Side-chain changes in a minibinder against an Actinoplanes ATPase domain

The binder covered a largely helical surface on a histidine kinase-like ATPase domain-containing protein from Actinoplanes, where small and hydrophobic side chains lay among arginines and acidic residues. The 69-residue minibinder met this surface mainly with its second and third strands and its second helix. All structures were computed, and every statement about binding is a prediction from a modeled interface rather than a measurement.

Target sequence: MTGWRMMQPLTAEEVGRWTIGEPVELRILRAEMRKVDTVPASDTLLVVATELASNALRHARSRAVVALLRRPDAVIIDVADRDPRGRPAVDARRPKRSGGLGLRLTERLALDVGWYPAVGGKHVWARFALPASRPGGHSN

Starting binder sequence: PSLEEAAPRWRRRVEKRGAFLAIEALPDGFYELSLRKDGEDFKLTFTESDSEEEFELLFRKLIEIVLDD

Folding the sequences together gives this model.
Amino acid sequence: MTGWRMMQPLTAEEVGRWTIGEPVELRILRAEMRKVDTVPASDTLLVVATELASNALRHARSRAVVALLRRPDAVIIDVADRDPRGRPAVDARRPKRSGGLGLRLTERLALDVGWYPAVGGKHVWARFALPASRPGGHSN
Amino acid sequence: PSLEEAAPRWRRRVEKRGAFLAIEALPDGFYELSLRKDGEDFKLTFTESDSEEEFELLFRKLIEIVLDD
Repeated sequence: MTGWRMMQPLTAEEVGRWTIGEPVELRILRAEMRKVDTVPASDTLLVVATELASNALRHARSRAVVALLRRPDAVIIDVADRDPRGRPAVDARRPKRSGGLGLRLTERLALDVGWYPAVGGKHVWARFALPASRPGGHSN
Repeated sequence: PSLEEAAPRWRRRVEKRGAFLAIEALPDGFYELSLRKDGEDFKLTFTESDSEEEFELLFRKLIEIVLDD
């Protein structure tokens, strides 16, 4: 099941939070995500964080608040903007030539995606697997 | 290498695999990278301030997704 539905993700622990207001800060966001010890910053997470944050800057014309959330088996990237009406939409009836929607990488890479309204804006989020590690590994 | 030095190498690489690469300058210091194959168009944003390493990361991941590498 894919598609940007109106729903909140499962509750998760926030392990990082960044506000992005300018294009140059996309690189800073990726650097900061790499510093979060409890979540390995895979290329997938960095690309998706870039796509979601740039969407807020370019299409919602808004600052982006990026939250990195963690569950035992999952990682969630949640981006809040100040545009309550510019929803991510995947309409099967729309021609795909309109690749300017800018979220196809996230749709391809995430286990699921969604959005939900908030005061003065909305959240757009994506969830990824975080393979469980065996506790007590001595090499770690 | 800078973007203009790297783009021909990446363009040639993807075109050998039946894909089309385009880069477009956008307002406000954004650039949009588009990779199209088999009727699908994937877009990724980067900026003038991205380092060569960050640019290569974005390119490599886009190629993986589109070309199934």

Each trial placed mutations in the binder and was compared with the parent sequence, meaning the best design up to that point.

Trial 1 made Ile65Val in the second helix, where isoleucine lay against target Leu105, Arg108 and Leu109. Predicted affinity was higher, and the mutation was carried forward. Valine kept those contacts and the backbone hydrogen bond to Arg108, while binder Leu58 now reached target Val47 and Thr50. The shorter side chain may have let the helix settle more closely.

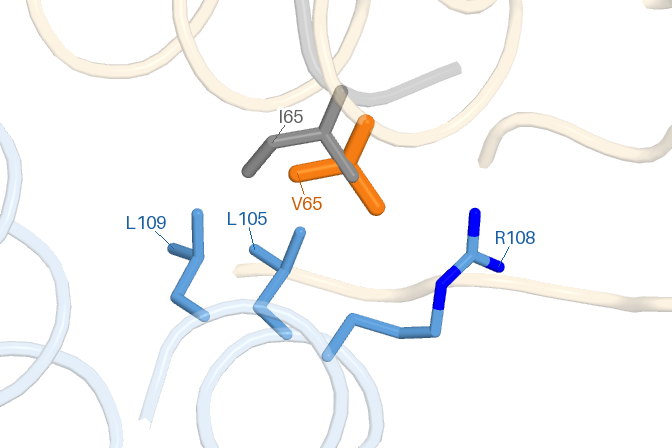
Ile65Val beside target Leu105, Arg108 and Leu109, with the old side chain gray, the new one orange and target residues blue. In every panel, a dashed line is a polar contact in that particular model; some don't hold up in repeat predictions, and the text doesn't count them.

Trial 2 combined Leu44His + Leu62Glu. Leu44, on the third strand, touched target Val47, Glu51 and Leu105, and Leu62, on the second helix, also met Leu105. The variant was a far poorer predicted binder, and no reliable complex emerged. Polar groups probably could not replace the hydrophobic cover over Leu105.

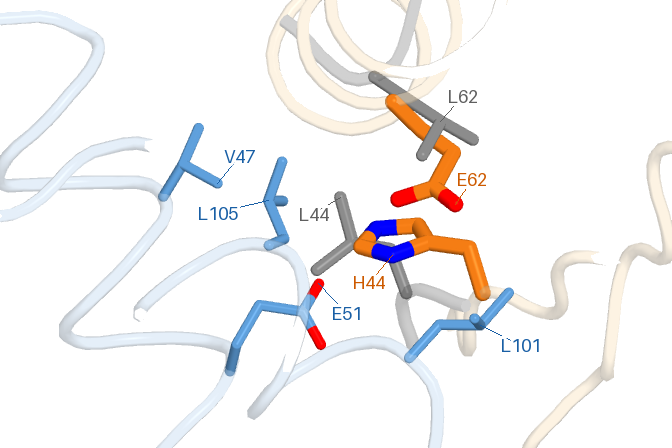
Leu44His + Leu62Glu with target Val47, Glu51, Leu101 and Leu105.

Trial 3 introduced Asp28Tyr + Glu40Gly + Thr45Trp. Asp28, in a loop, formed a salt bridge with target Arg61. On the third strand, Glu40 grazed target Arg104 and Arg108, and Thr45 rested on Ser54 and hydrogen-bonded to Arg58. The set was predicted to diminish binding sharply. Its placement was uncertain; tryptophan may have been too bulky for the site, but its effect was not isolated.

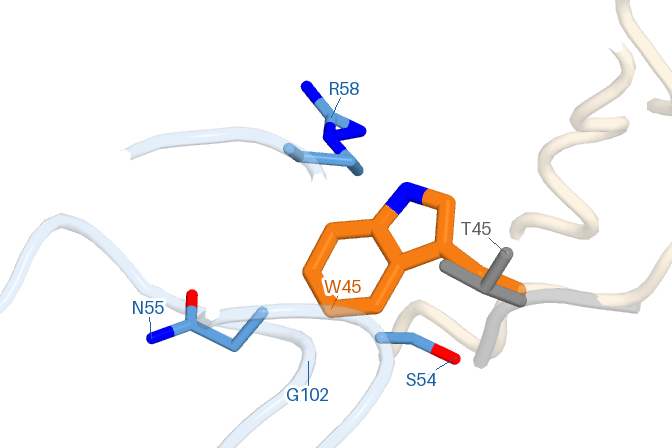
Thr45Trp with target Ser54, Asn55, Arg58 and Gly102.

Trial 4 tested Ser49Arg, at a loop residue that touched target Val24 and made a backbone hydrogen bond to Arg27. The mutation was predicted to be harmful. Arginine kept the Val24 contact but lost the hydrogen bond, perhaps because a long, positive side chain fitted poorly near the target's own arginines.

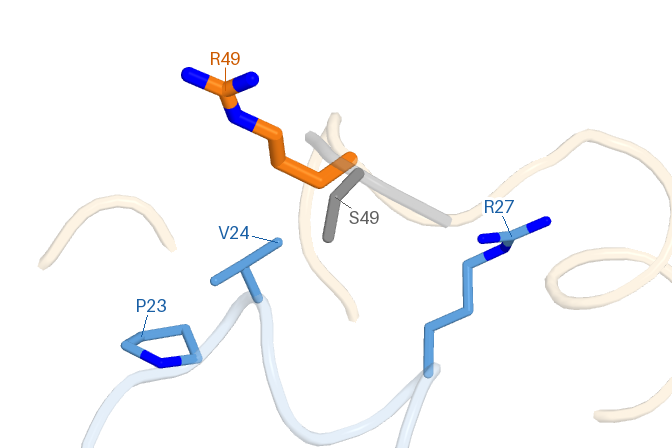
Ser49Arg near target Pro23, Val24 and Arg27.

In trial 5, Thr45Ala removed the threonine that contacted target Ser54 and Arg58. Predicted affinity was about the same, and the parent sequence stood. Alanine only brushed the target, while binder Phe30 gained contacts with target Leu26 and Ser54. The threonine's hydrogen bond thus seemed dispensable, or was offset by this repacking.

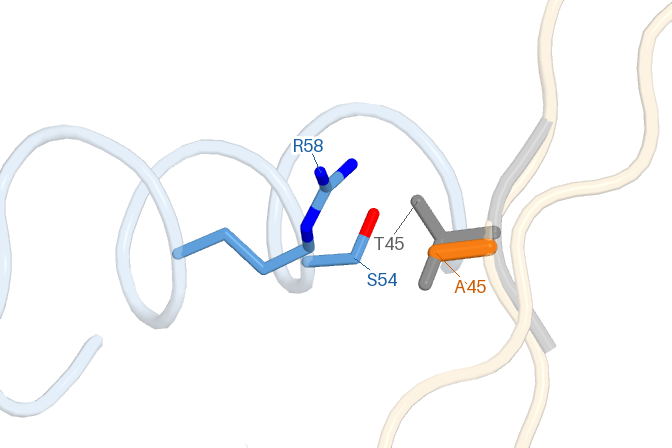
Thr45Ala beside target Ser54 and Arg58.

Trial 6 paired Phe42Gln + Lys61Glu. Phe42, on the third strand, lay against target Arg104 and Arg108. Lys61, on the second helix, touched target Asp43, Val47 and Leu109 and hydrogen-bonded to Thr44. Predicted affinity was much lower. Gln42 found a hydrogen bond to the backbone of target Leu105 but left Arg108, and Glu61 put negative charge next to Asp43. Repulsion and the missing ring were both plausible causes.

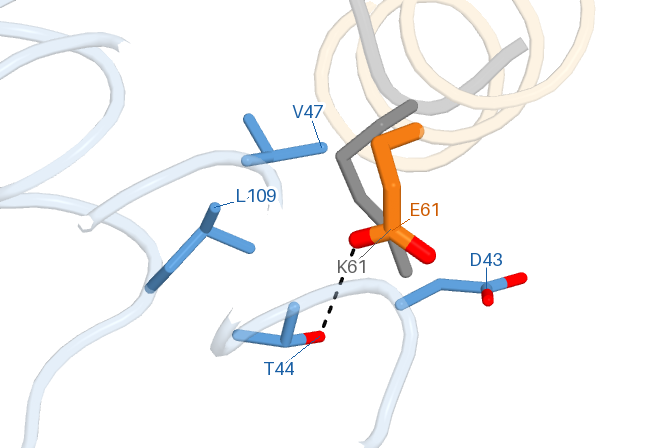
Lys61Glu among target Asp43, Thr44, Val47 and Leu109.

Trial 7 made Glu40Thr + Asp41Gly + Leu44Met along the third strand. Both acidic residues skimmed target Arg104, whereas Leu44 sat on Val47, Glu51 and Leu105. The set was predicted to be harmless, and the parent sequence was retained. Thr40 and Gly41 made no lasting contact, but methionine still covered target Val47 and Leu105, suggesting that another flexible hydrophobic side chain could serve there.

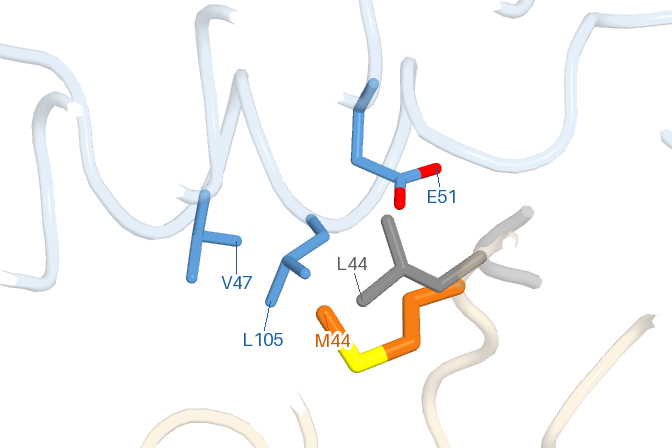
Leu44Met against target Val47, Glu51 and Leu105.

Trial 8 combined Asp41Glu + Asp50Thr. Asp41 had only slight contact with target Arg104, and Asp50, in the loop after the third strand, formed a salt bridge with Arg30. The variant ranked far worse. Glu41 remained peripheral, near target Lys96 and Arg104, and Thr50 lost touch with the target. Losing an acidic partner for Arg30 may have mattered in this background, though the contacts hardly explained so large a drop.

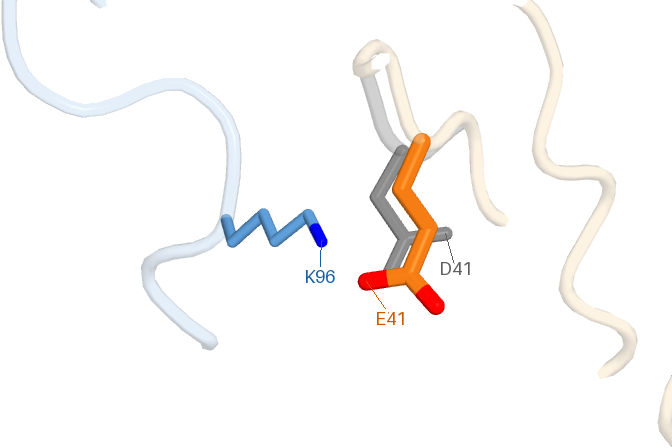
Asp41Glu near target Lys96.

Trial 9 introduced Phe30Ile + Glu32Tyr + Phe42Ser. On the second strand, Phe30 touched target Pro23, Leu57 and Arg58, and Glu32 paired with Arg58; Phe42 covered Arg104 and Arg108. The result was a much poorer predicted binder. Ile30 reached only target Pro23 and Val24, Tyr32 replaced the salt bridge with a hydrogen bond and packing, and Ser42 scarcely met the target. Removing both phenylalanines probably cost too much nonpolar contact.

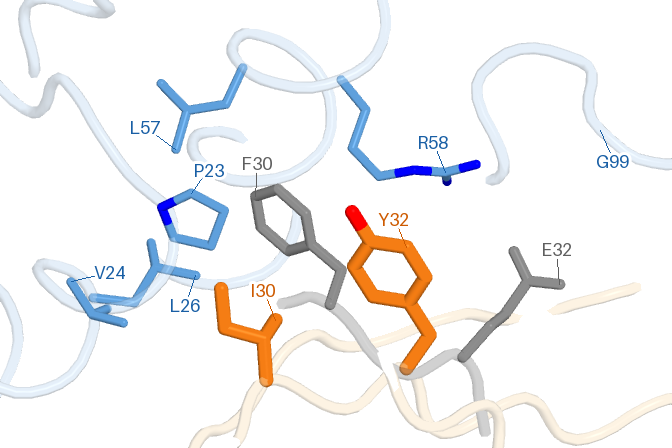
Phe30Ile + Glu32Tyr with target Pro23, Val24, Leu26, Leu57, Arg58 and Gly99.

Trial 10 tested Glu40Val + Thr47Met + Lys61Asn. Glu40 lay at the edge of the interface, Thr47 on the third strand touched target Pro23, and Lys61 lay across target Asp43, Thr44, Val47 and Leu109. The combination was predicted to be very harmful and gave no dependable pose. Asparagine lacks lysine's reach and charge, a possible cause that could not be separated from the other mutations.

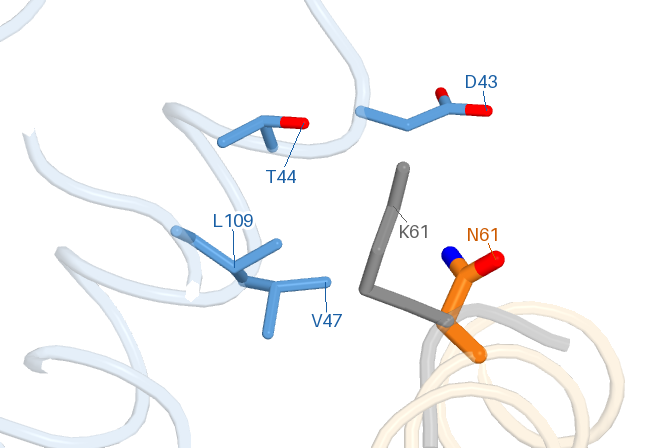
Lys61Asn with target Asp43, Thr44, Val47 and Leu109.

In trial 11, Asp28Val + Lys61Tyr replaced the aspartate paired with target Arg61 and the lysine beside target Asp43. Predicted affinity was far lower, and the binder could not be placed with confidence. Each variant lacking Lys61 had fared badly, consistent with a preference for a slender, positive side chain there.

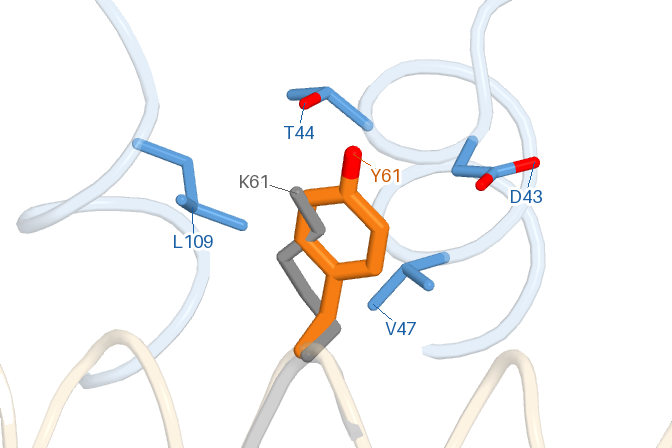
Lys61Tyr with target Asp43, Thr44, Val47 and Leu109.

Trial 12 made Asp28Ala + Phe42Leu + Ser49Asn, at residues that contacted target Arg61, Arg104 and Arg108, and Val24 and Arg27, respectively. Predicted binding was essentially unchanged, so the parent sequence remained. Ala28 gave up the salt bridge, and Leu42 still lay on Arg104. Asn49 kept the backbone hydrogen bond to Arg27 and added one to the Val24 backbone. The Asp28 bridge therefore appeared expendable, and hydrophobic character at binder position 42 seemed more important than a ring.

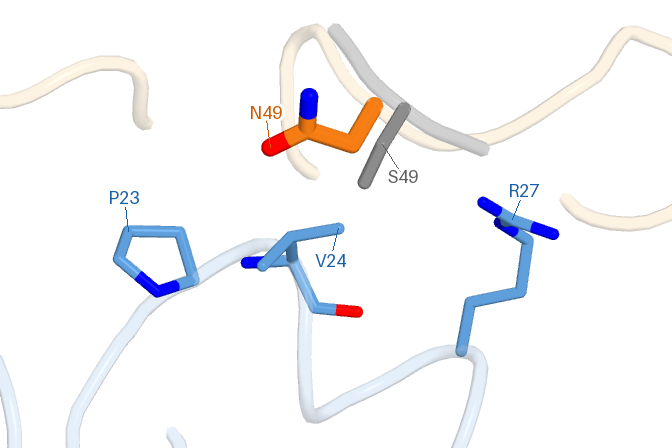
Ser49Asn near target Pro23, Val24 and Arg27.

Trial 13 tested Lys43Ser, at a third-strand residue that lightly touched target Glu51 and Leu105. The mutation was predicted to be neutral and was not adopted. Serine was similarly marginal, also grazing target Gly102, so this side chain probably contributed little.

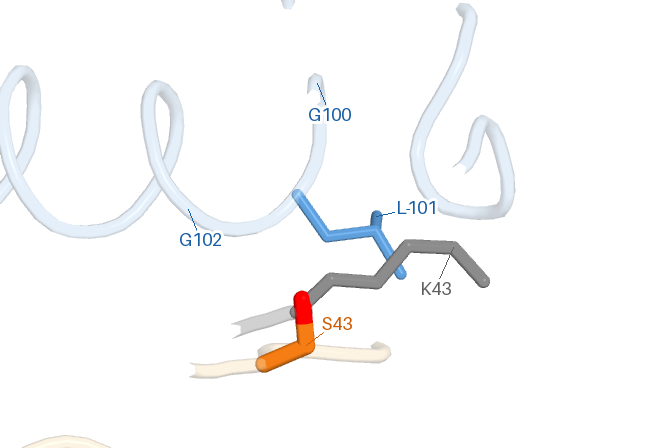
Lys43Ser near target Gly100, Leu101 and Gly102.

Trial 14 combined Glu24Arg + Thr47Glu + Leu57Met. Glu24, on the first strand, had no consistent target contact, Thr47 touched target Pro23, and Leu57, on the second helix, met target Asp43 and Leu46. The set was predicted to boost binding and became the parent sequence. Glu47 stretched along target Pro23, Val24, Leu26 and Arg27 and formed a salt bridge with Arg30. Arg24 stayed clear of the target and Met57 kept leucine's partners, making the glutamate the likeliest contributor, although it was not tested alone.

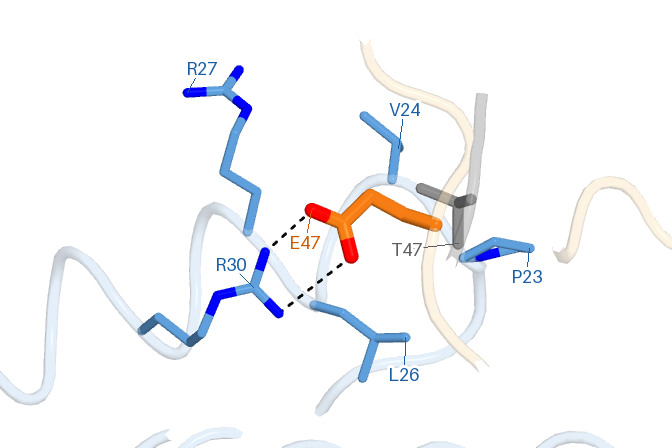
Thr47Glu with target Pro23, Val24, Leu26, Arg27 and Arg30.

Trial 15 introduced Phe30Asp + Thr45Asp. Phe30 now contacted target Pro23, Leu26, Ser54, Leu57 and Arg58, while Thr45 hydrogen-bonded to Ser54 and touched Arg58. The variant ranked much worse and yielded no trustworthy complex. Despite the nearby arginine, carboxylates probably suited this partly hydrophobic patch poorly, since burying a charge means stripping away its water.

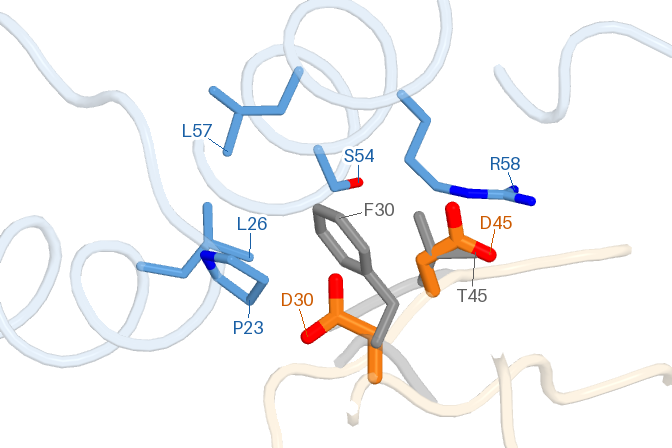
Phe30Asp + Thr45Asp laid onto the pose of the parent sequence, with target Pro23, Leu26, Ser54, Leu57 and Arg58.

Trial 16 paired Glu40Gln + Phe42Ser. Glu40 brushed target Arg104 and Arg108, and Phe42 lay against both arginines and Leu105. Predicted affinity was much lower, with no settled binding mode. Because the Glu40 charge had been removed without penalty in trial 7, the small, polar serine was the more likely cause.

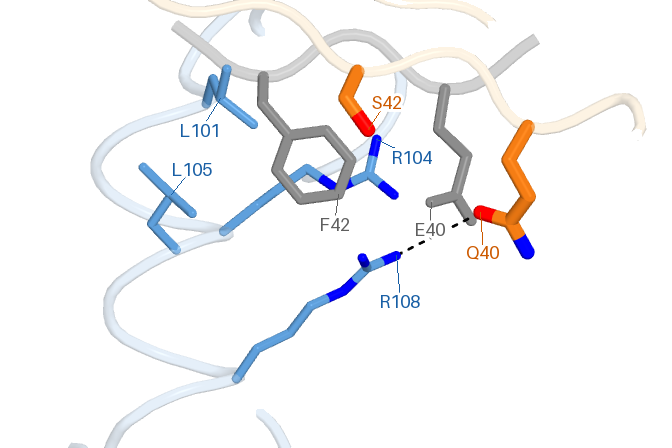
Glu40Gln + Phe42Ser with target Leu101, Arg104, Leu105 and Arg108.

Trial 17 made Asp50Met + Leu58Phe. In this parent sequence Asp50 no longer held a steady target contact, and Leu58, on the second helix, touched target Val47. The variant was a better predicted binder, and both mutations were carried forward. Phe58 spanned target Arg30, Val47 and Thr50, whereas Met50 only skimmed Arg30. The larger ring may have filled space between the helix and the target, and Asp50 was perhaps expendable once Glu47 paired with Arg30.

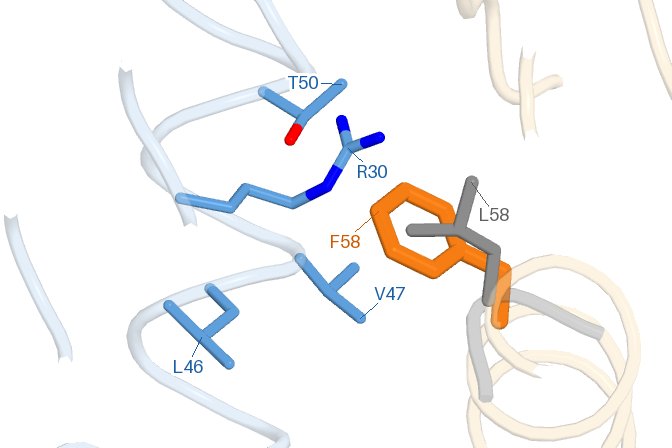
Leu58Phe against target Arg30, Leu46, Val47 and Thr50.

Trial 18 tested Asp41Glu + Thr45Ala. Asp41 grazed target Arg104, and Thr45 rested on Ser54 with a backbone hydrogen bond. The variant ranked about level with the parent sequence, which was kept. Glu41 and Ala45 made backbone hydrogen bonds to target Arg104 and Glu51, respectively, and Ala45 touched Leu101. The strand apparently traded one set of contacts for another of similar value.

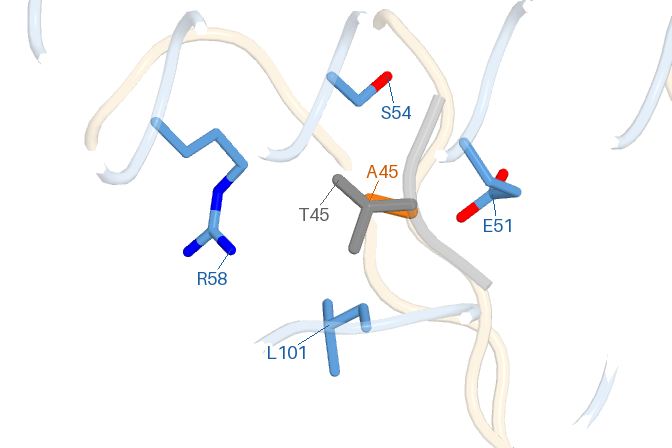
Thr45Ala with target Glu51, Ser54, Arg58 and Leu101.

In trial 19, Glu40Asp + Asp41Glu swapped neighboring acids, of which Glu40 now formed a salt bridge with target Arg104 and Asp41 lightly touched it. The swap was predicted to be harmless but brought no gain and was not kept. Asp40 preserved the bridge and Glu41 made a backbone hydrogen bond to Arg104, suggesting that side-chain length mattered little here.

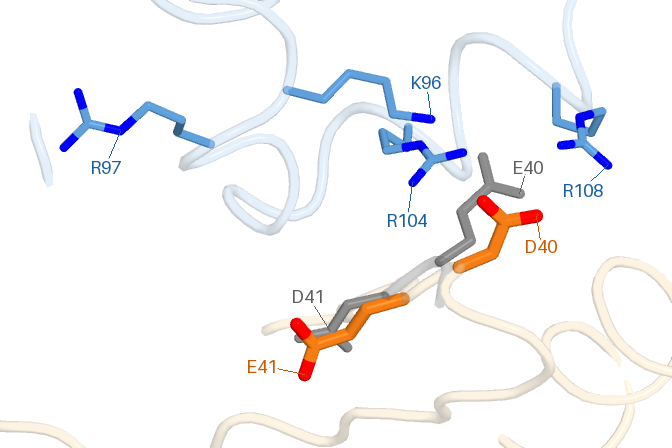
Glu40Asp + Asp41Glu near target Lys96, Arg97, Arg104 and Arg108.

The best design overall came from trial 17 and carried Glu24Arg + Thr47Glu + Asp50Met + Leu57Met + Leu58Phe + Ile65Val. Its predicted affinity was far higher than that of the starting binder, and its interface was modeled with confidence.

Final binder sequence: PSLEEAAPRWRRRVEKRGAFLAIRALPDGFYELSLRKDGEDFKLTFEESMSEEEFEMFFRKLIEVVLDD

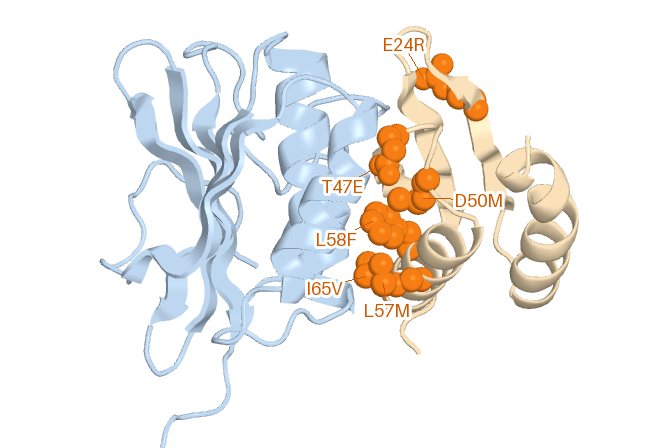
The final complex, with the target pale blue, the binder pale orange and side chains that differ from the start as orange spheres.

The predictions favored a hydrophobic center with matched charges around it, although most positions were changed only in combination. Binder Leu44, Leu62 and Val65 covered target Leu105, with methionine tolerated at position 44 and valine preferred to isoleucine at 65. Binder Phe58 lay over target Val47 and Thr50, and Phe30 against target Pro23, Ser54, Leu57 and Arg58. Binder position 42 suited phenylalanine or leucine against target Arg104. Among the charges, binder Glu47 and Glu54 paired with target Arg30, Glu54 also reached Arg34, and Lys61 lay beside target Asp43 and Thr44.

Binder positions 28, 40, 41 and 43 accepted some substitutions without predicted loss, and small or modest side chains served at 45 (threonine or alanine) and 49 (serine or asparagine). The predictions argued against arginine at binder position 49 and against variants with polar side chains at 30, 42, 44 or 62, tryptophan or aspartate at 45, or a replacement for Lys61.